Editing an antibody against a DHHA1 domain-containing protein

The target, a DHHA1 domain-containing protein from Gammaproteobacteria: MKRRLVIGGHDVPVASLPYTLTSDAGHLMAQGETFAACYWDTPDGRVFSLRSADEGLDVSEIAKQYGGGGHRNASGFRVPFGHELTK

The starting antibody Fv, with heavy (H:) and light (L:) chain residues numbered sequentially and target residues left unprefixed: VH: QVQLQQSGTELVMPGASVKMSCKASGYTFTNFDMHWVKQRPGQGLEWIGSIYPEDGDTSHNEKFKGKATLTVDESSSTAYMQLSSLTSEDSAVYFCSRMEPGEFYLDYWGQGTSVTVSS VL: DIVLTQSPAILSVSPGERVSFSCRASQNIYDYLHWYQQRTNESPRLIIKYASSLASGIPSRFSGSGSGTDFTLSINSVESEDIADYYCQQGYGGELTFGGGTKLELK

Backbone model:
């Protein structure tokens, strides 16, 4: 399923995928974009995995806005159910 | 099942370097961050840094920048940490531990590598 | 840097008693607080994630509560296998820090 969300002020492609697939899918989706996101749900909330190409944004800075972090091209954060990004 | 198998005890001289390993099995190595944690005898836990195996990107506790160098070998599913310019303060047990992407807790831990810097 | 302060340093209890461990953060970390158990000569083991969620395989006698800056780990009926050091850890903002630990002893 192909969707777009505004994350950290950027309109980006988003997909719901198992965490085992998010690295490869996220990197492919990030080509030609500022970054891309994959998410999966846990009992504790929705986990977002962010990926960018080298020419894209530093996704660690995006993730920090949501209390997360990581690496320039691969970062993540979690939001509780009820958060805007879960709707 | 997830396993992190760390290399054996190191006895080293001050000023030297040591490189230890953490071999992962039971999961896709490139899909998870690998973290390193220091524990001095009778002391608590201290985060050193992390590496993302897919692209080799690293993050460090500022205290360990320049002290610890983190690398991976994807083909052997092994993470490495090299400690340089060893002093007695570096005598500790060092753990590797895995972090699920987008989470911020350490779900599986290696058994630890003991490093003793002789006086 | 976010500082986690654990208290007390040592808890001494009898088998079957309830015990609580305190962890306080120097700033609001929401529920990004996790707890680990470390038995003597063993690696740490995750027991509570996100302040209150029990990790897989952890007995239900363990529970966690709190948010913001004040967090509590509880064991409602201590067993001999619970003798260990307990650490809180946060990862808010992507950098990890641990509390200083609390040692649990049996009388």
């Amino acid at each position: 399923m192909k969707r777009r969300l505004v994350i950290g002020g950027h309109d980006v492609p988003v997909a719901s995928l198992p965490y085992t697939l998010t690295s490869d899918a996220g990197h492919l989706m990030a080509q030609g974009e500022t970054f891309a996101a994959c998410y999966w749900d846990t009992p504790d909330g929705r986990v977002f995995s962010l990926r960018s190409a080298d020419e894209g944004l530093d996704v660690s800075e995006i993730a920090k806005q949501y209390g997360g972090g990581g690496h320039r091209n691969a970062s993540g954060f979690r939001v509780p159910f009820g958060h805007e990004l879960t709707k | 099942q997830v396993q992190l198998q760390q290399s054996g005890t190191e006895l080293v001289m001050p000023g030297a370097s040591v490189k230890m390993s953490c071999k992962a099995s039971g999961y896709t190595f490139t899909n998870f961050d690998m973290h390193w944690v220091k524990q001095r005898p009778g002391q608590g836990l201290e985060w050193i840094g992390s590496i993302y195996p897919e692209d080799g990107d690293t993050s460090h506790n500022e205290k360990f920048k320049g002290k610890a160098t983190l690398t991976v070998d994807e083909s052997s599913s092994t993470a490495y940490m090299q400690l340089s310019s060893l002093t007695s303060e570096d005598s500790a047990v060092y753990f590797c531990s895995r972090m699920e992407p987008g989470e911020f807790y350490l779900d599986y831990w290696g058994q630890g590598t003991s490093v003793t810097v002789s006086s | 840097d976010i500082v986690l302060t654990q208290s007390p340093a040592i808890l001494s209890v009898s088998p079957g008693e309830r015990v609580s461990f305190s962890c306080r953060a120097s700033q609001n970390i929401y529920d990004y607080l996790h707890w680990y158990q470390q038995r003597t000569n063993e690696s740490p083991r995750l027991i509570i994630k996100y302040a209150s969620s029990l990790a897989s395989g952890i007995p239900s006698r363990f529970s966690g509560s709190g948010s913001g800056t004040d967090f509590t780990l509880s064991i409602n009926s201590v067993e001999s296998e619970d003798i260990a050091d307990y650490y809180c850890q946060q990862g808010y903002g992507g950098e990890l820090t641990f509390g200083g630990g609390t040692k649990l002893e049996l009388k």

All structures and binding effects here come from computer predictions, not measurements.

1. What does H:P101I do in CDR-H3? It is predicted to boost binding, and the edit is kept. Proline only grazes W40 and V47, whereas isoleucine rests against Y19 and S75 and forms a backbone hydrogen bond to Y19. Replacing proline frees a backbone NH and adds a branched hydrophobic side chain, which may outweigh the loss of the H:Y52 bond to S23 and the H:F104 contact with F77.

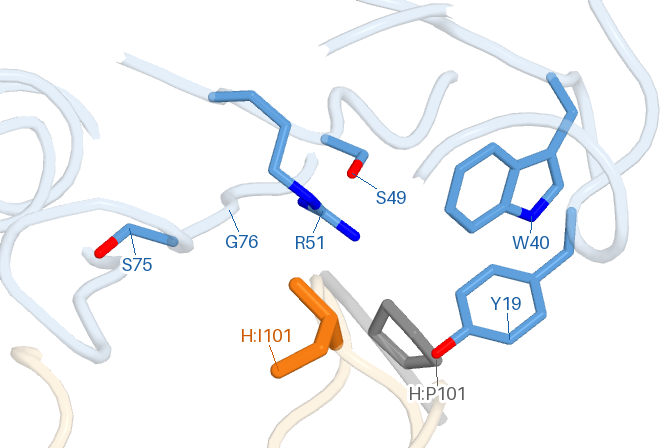
H:P101I near Y19, W40 and S75, with the old side chain gray, the new one orange and the target blue. Here and below, any dashes link polar atoms that lie close in one sampled model; some don't hold up in repeat predictions, and the text doesn't count them.

2. How do L:S53L in CDR-L2 and L:G93F and L:G94N in CDR-L3 fare together? Predicted affinity falls sharply, and the edits are dropped. Beforehand, the serine hydrogen-bonds to D44, and the glycines pair backbone to backbone with G67 and G68. The variant cannot be placed reliably on the target, so its contacts are unknown. Losing a polar partner for D44 or crowding the loop could each be responsible.

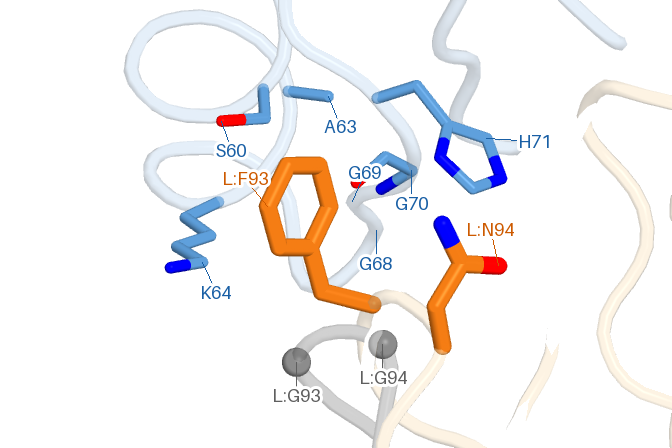
L:G93F and L:G94N, overlaid on the earlier design's pose, near K64 and G68 to H71.

3. What about H:E100L in CDR-H3, L:Y50N in CDR-L2 and L:Y92W in CDR-L3? Predicted affinity rises, and all three carry forward. Leucine keeps glutamate's contact with Y19 and adds W40, a plausible hydrophobic match for two aromatic rings. Asparagine hydrogen-bonds to D44 and R78, which tyrosine only leaned on, while tryptophan takes over the contact with G67. The backbone bonds to Y19 disappear, and no single edit can claim the gain.

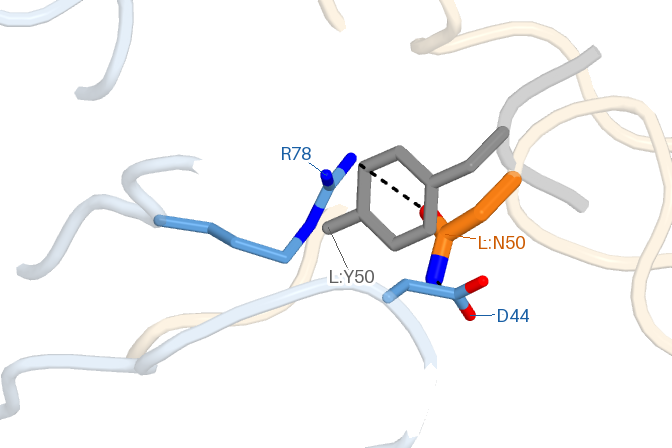
L:Y50N beside D44 and R78.

4. What follows from H:E103Y in CDR-H3, combined with L:S53N, L:W92F and L:G93H? Predicted affinity holds about level, so the best design so far stands. Tyrosine bonds to W40 and lies against it and V47, both of which glutamate merely brushed. Asparagine still bonds to D44, phenylalanine still covers G67, and histidine reaches K64 while keeping the backbone bond to G67. These gains may be offset in CDR-H2, which loses hydrogen bonds to H71 and H27.

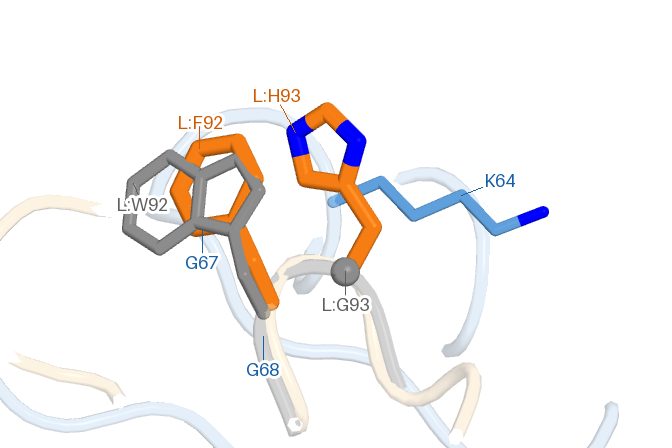
L:G93H and L:W92F near K64, G67 and G68.

5. Where does H:I101T lead, along with L:D31W in CDR-L1, L:W92H and L:G94N? The set is predicted to diminish binding and is discarded. Threonine touches only A74, where isoleucine by now spans R51, A74 and S75. Tryptophan lies along R78, V79 and P80 but gives up aspartate's salt bridge to R78. Histidine and asparagine add bonds to the backbone of G67 and G70, which apparently do not repay the lost charge pair, packing and CDR-H2 bonds.

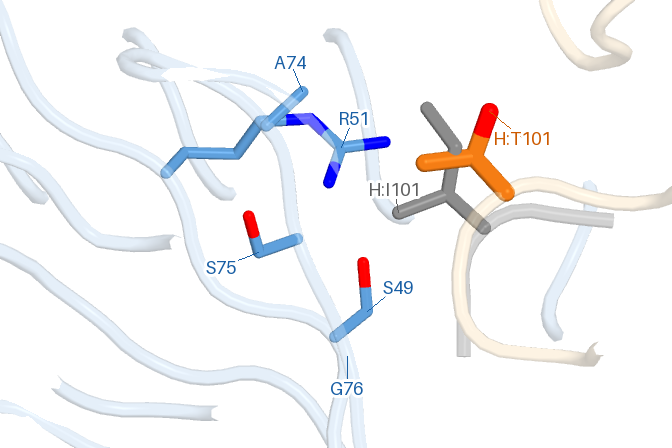
H:I101T among R51, A74 and S75.

6. Does L:G93S alone make a difference? Yes, predicted affinity falls, and glycine stays. The backbone hydrogen bond to G67 disappears, and serine makes only glancing contact with K64 and G68. H:Y52 also loses its bond to H27. Histidine kept the G67 bond in variant 4, so the likely trouble is losing that bond with nothing in return, rather than having a side chain here.

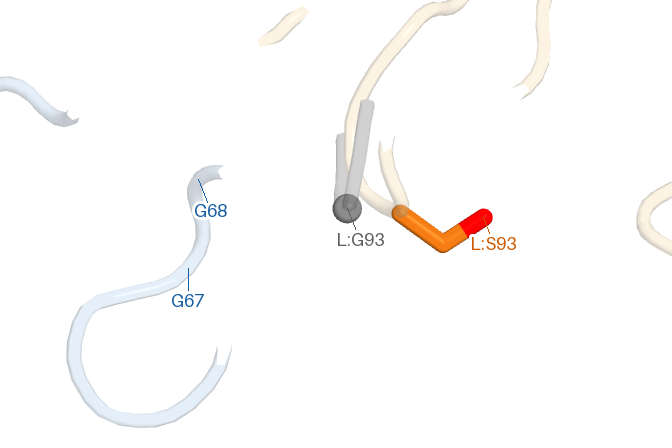
L:G93S beside G67 and G68.

7. What happens when L:Y32F removes a hydroxyl from CDR-L1? Predicted binding is essentially unchanged, and the edit is not adopted. Tyrosine sits against R78 and hydrogen-bonds to its backbone, while phenylalanine just skims G67 and R78. That bond seems to be worth little, perhaps because water can satisfy the same backbone group.

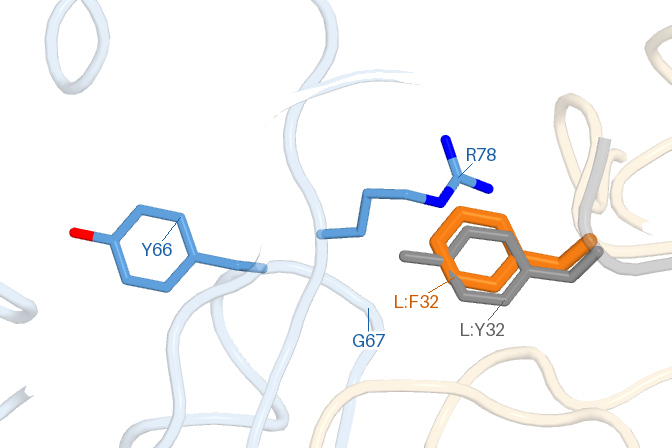
L:Y32F near Y66, G67 and R78.

8. How does the heavy chain take H:T30N and H:D33N in CDR-H1, H:D55T in CDR-H2 and H:E103F? The group is predicted to diminish binding and is set aside. Positions H:30 and H:55 lose their hydrogen bonds to S23 and N73, while H:33 remains at the fringe of H71. Phenylalanine settles against T42 and V47, but H:D57 loses bonds to H71 and R72, and H:E54 ends up near the like-charged D24. The polar losses probably outweigh the new packing.

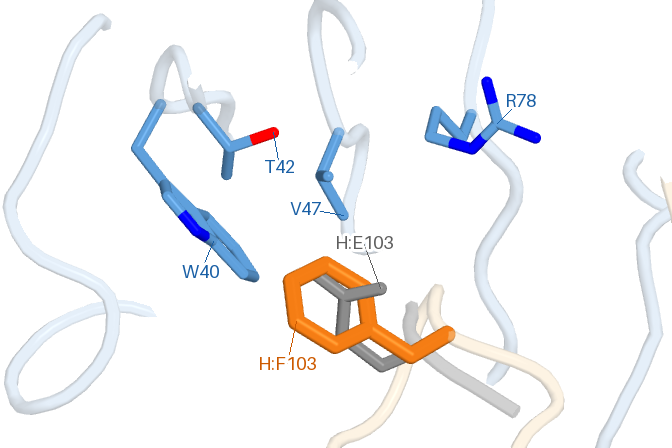
H:E103F near W40, T42, V47 and R78.

9. What if glutamine goes in three times, as H:E103Q, L:Y32Q and L:N50Q? Predicted affinity drops, so none is kept. H:Q103 meets V47, but L:Q32 gives up tyrosine's hold on R78. L:Q50, one carbon longer than asparagine, bonds to R78 but no longer to D44. A new salt bridge from framework residue L:K49 to D44 seems insufficient, particularly as CDR-H2 again loses bonds to H71 and H27.

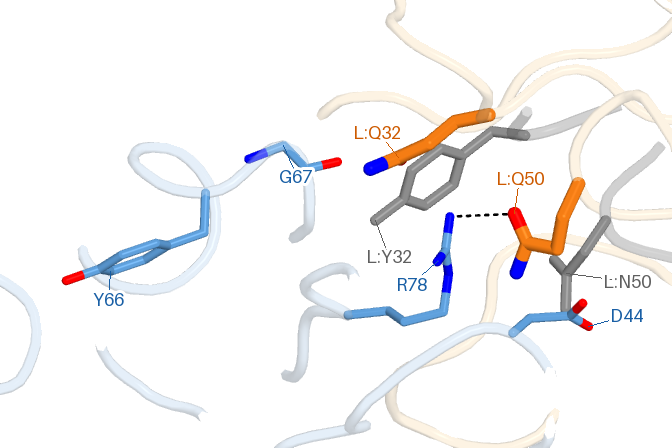
L:N50Q and L:Y32Q near D44, Y66, G67 and R78.

10. And L:N50Q paired instead with H:I51N in CDR-H2 and H:G102A in CDR-H3? This too is predicted to diminish binding and is left behind. Glutamine again misses the D44 bond, asparagine loses isoleucine's faint contact with H71, and alanine's methyl meets G76. H:E54 gains a salt bridge to R51, but heavy-chain bonds to T20, H71 and H27 vanish. The shared glutamine is a suspect, though it is not tested alone.

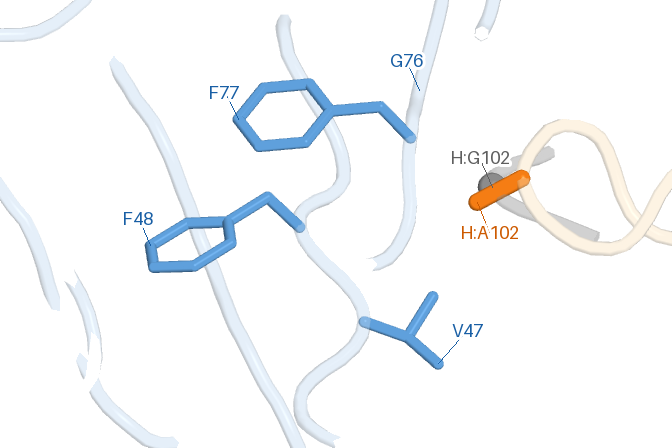
H:G102A near V47, F48, G76 and F77.

11. What comes of the conservative edits H:I101V and H:Y105F in CDR-H3, plus L:W92Y? Predicted affinity rises, making this the best design so far. Valine touches R51, A74 and S75 as isoleucine did, and tyrosine replaces tryptophan against G67. Neither residue at H:105 keeps a lasting contact with the target. Apart from an added bond between H:D57 and H71, the contacts offer little explanation.

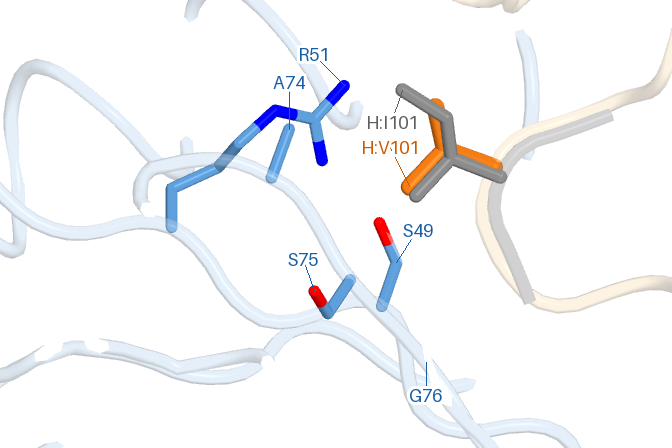
H:I101V among R51, A74 and S75.

12. What does restoring the original tyrosine with L:N50Y do? Predicted affinity falls steeply, and asparagine stays. The ring still lies against D44 and R78, but both hydrogen bonds are gone. A short amide can donate to an acid and accept from an arginine, and with the rest of this design unchanged, that pairing appears to matter greatly.

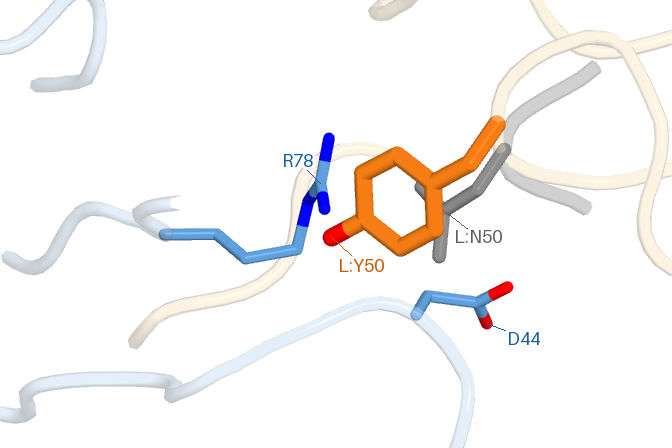
L:N50Y beside D44 and R78.

13. What if L:N50Y comes with H:V101I, H:F104T and L:G93Q? The combination is predicted to boost binding, and all four edits are kept. Tyrosine again forfeits both hydrogen bonds, isoleucine touches A74 and S75, and threonine in CDR-H3 abandons phenylalanine's packing on G68, G69 and G76. Glutamine, however, keeps the backbone bond to G67, lies along K64 and bonds to its backbone. L:Y32 gains contacts with Y66 and G67, and L:K49 forms a salt bridge to D44. The smaller H:104 may let the light chain settle differently, but the edits cannot be credited separately.

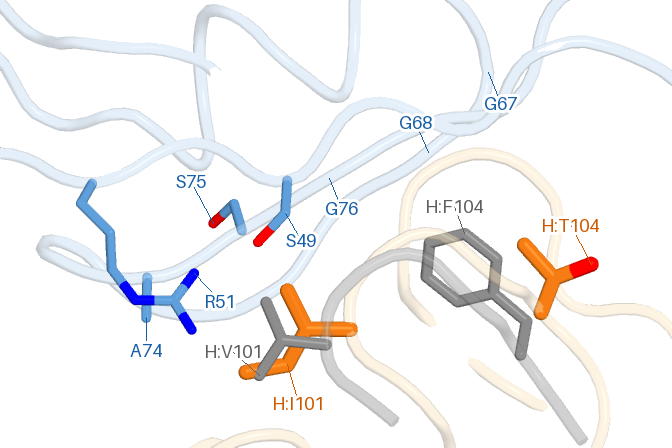
H:V101I and H:F104T near G67, G68, A74, S75 and G76.

14. How much changes with L:Y32M? Predicted affinity stays about the same, and tyrosine is retained. Methionine preserves the contact with G67 but loses the hydrogen bonds to the backbone of Y66 and R78, while H:G102 picks up a backbone bond to R78. As with phenylalanine, a sizeable nonpolar side chain seems to be enough.

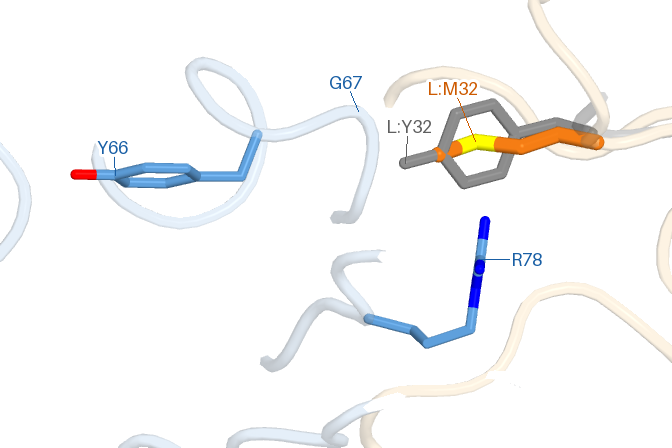
L:Y32M near Y66, G67 and R78.

15. What is the effect of H:I51T together with L:G91L and L:Q93G in CDR-L3? Predicted affinity falls, and the edits are rejected. Threonine and leucine remain as marginal to H71 and G67, respectively, as the residues they replace. Glycine loses all of glutamine's contacts with K64 and G67, the likeliest cause, though H:N31 also slips off T20.

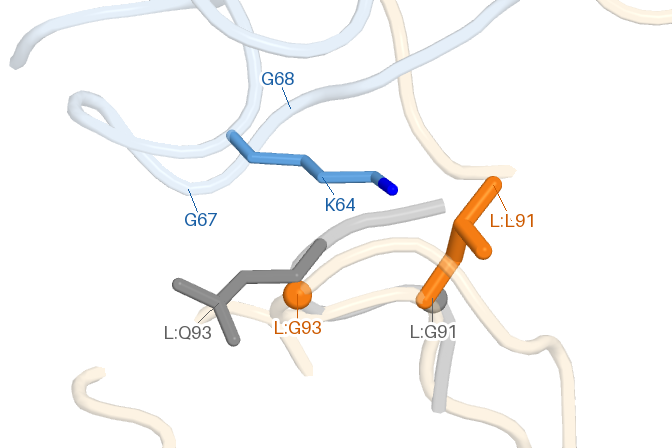
L:Q93G and L:G91L near K64, G67 and G68.

The best design overall is variant 13, predicted to bind far better than the start through a confidently modelled interface. Its net edits are H:E100L, H:P101I, H:F104T, H:Y105F and L:G93Q, and its sequence is: VH: QVQLQQSGTELVMPGASVKMSCKASGYTFTNFDMHWVKQRPGQGLEWIGSIYPEDGDTSHNEKFKGKATLTVDESSSTAYMQLSSLTSEDSAVYFCSRMLIGETFLDYWGQGTSVTVSS VL: DIVLTQSPAILSVSPGERVSFSCRASQNIYDYLHWYQQRTNESPRLIIKYASSLASGIPSRFSGSGSGTDFTLSINSVESEDIADYYCQQGYQGELTFGGGTKLELK

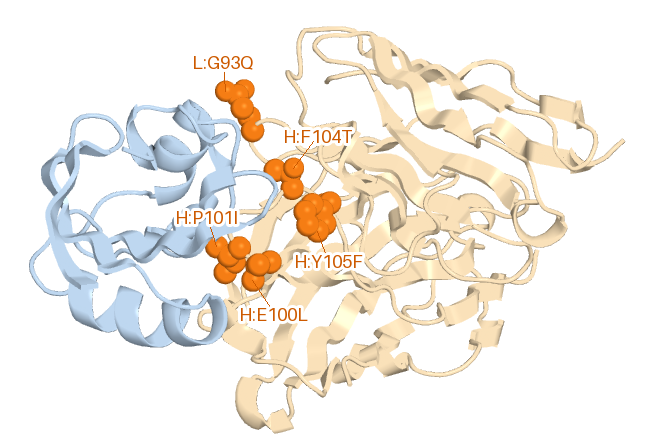
The final complex, with the target pale blue, the binder pale orange and side chains that differ from the start as orange spheres.

For this target, the predictions favor hydrophobic CDR-H3 residues: leucine at H:100 against Y19 and W40, and isoleucine or valine at H:101 against A74 and S75. Around them, H:N31 bonds to the backbone near T20, while H:S50, H:Y52 and H:D57 supply hydrogen bonds to R51, H71 and R72. In the light chain, the favored designs answer R78 with the acidic L:D31, and D44 with L:K49 and L:S53. CDR-L3 pairs with the backbone of G67 and G68, using a glutamine at L:93 that also reaches K64 and a glycine at L:94. An aromatic residue suits L:92, and L:32 accepts tyrosine, phenylalanine or methionine.

The predictions argue against serine at L:93 and against removing the bonds between L:N50 and the D44 and R78 pair without compensation, since tyrosine improves on asparagine only alongside other edits. With less certainty, because they appear only in combinations, they also disfavor glutamine at L:50, asparagine at L:94 and trading the L:D31 salt bridge for bulk.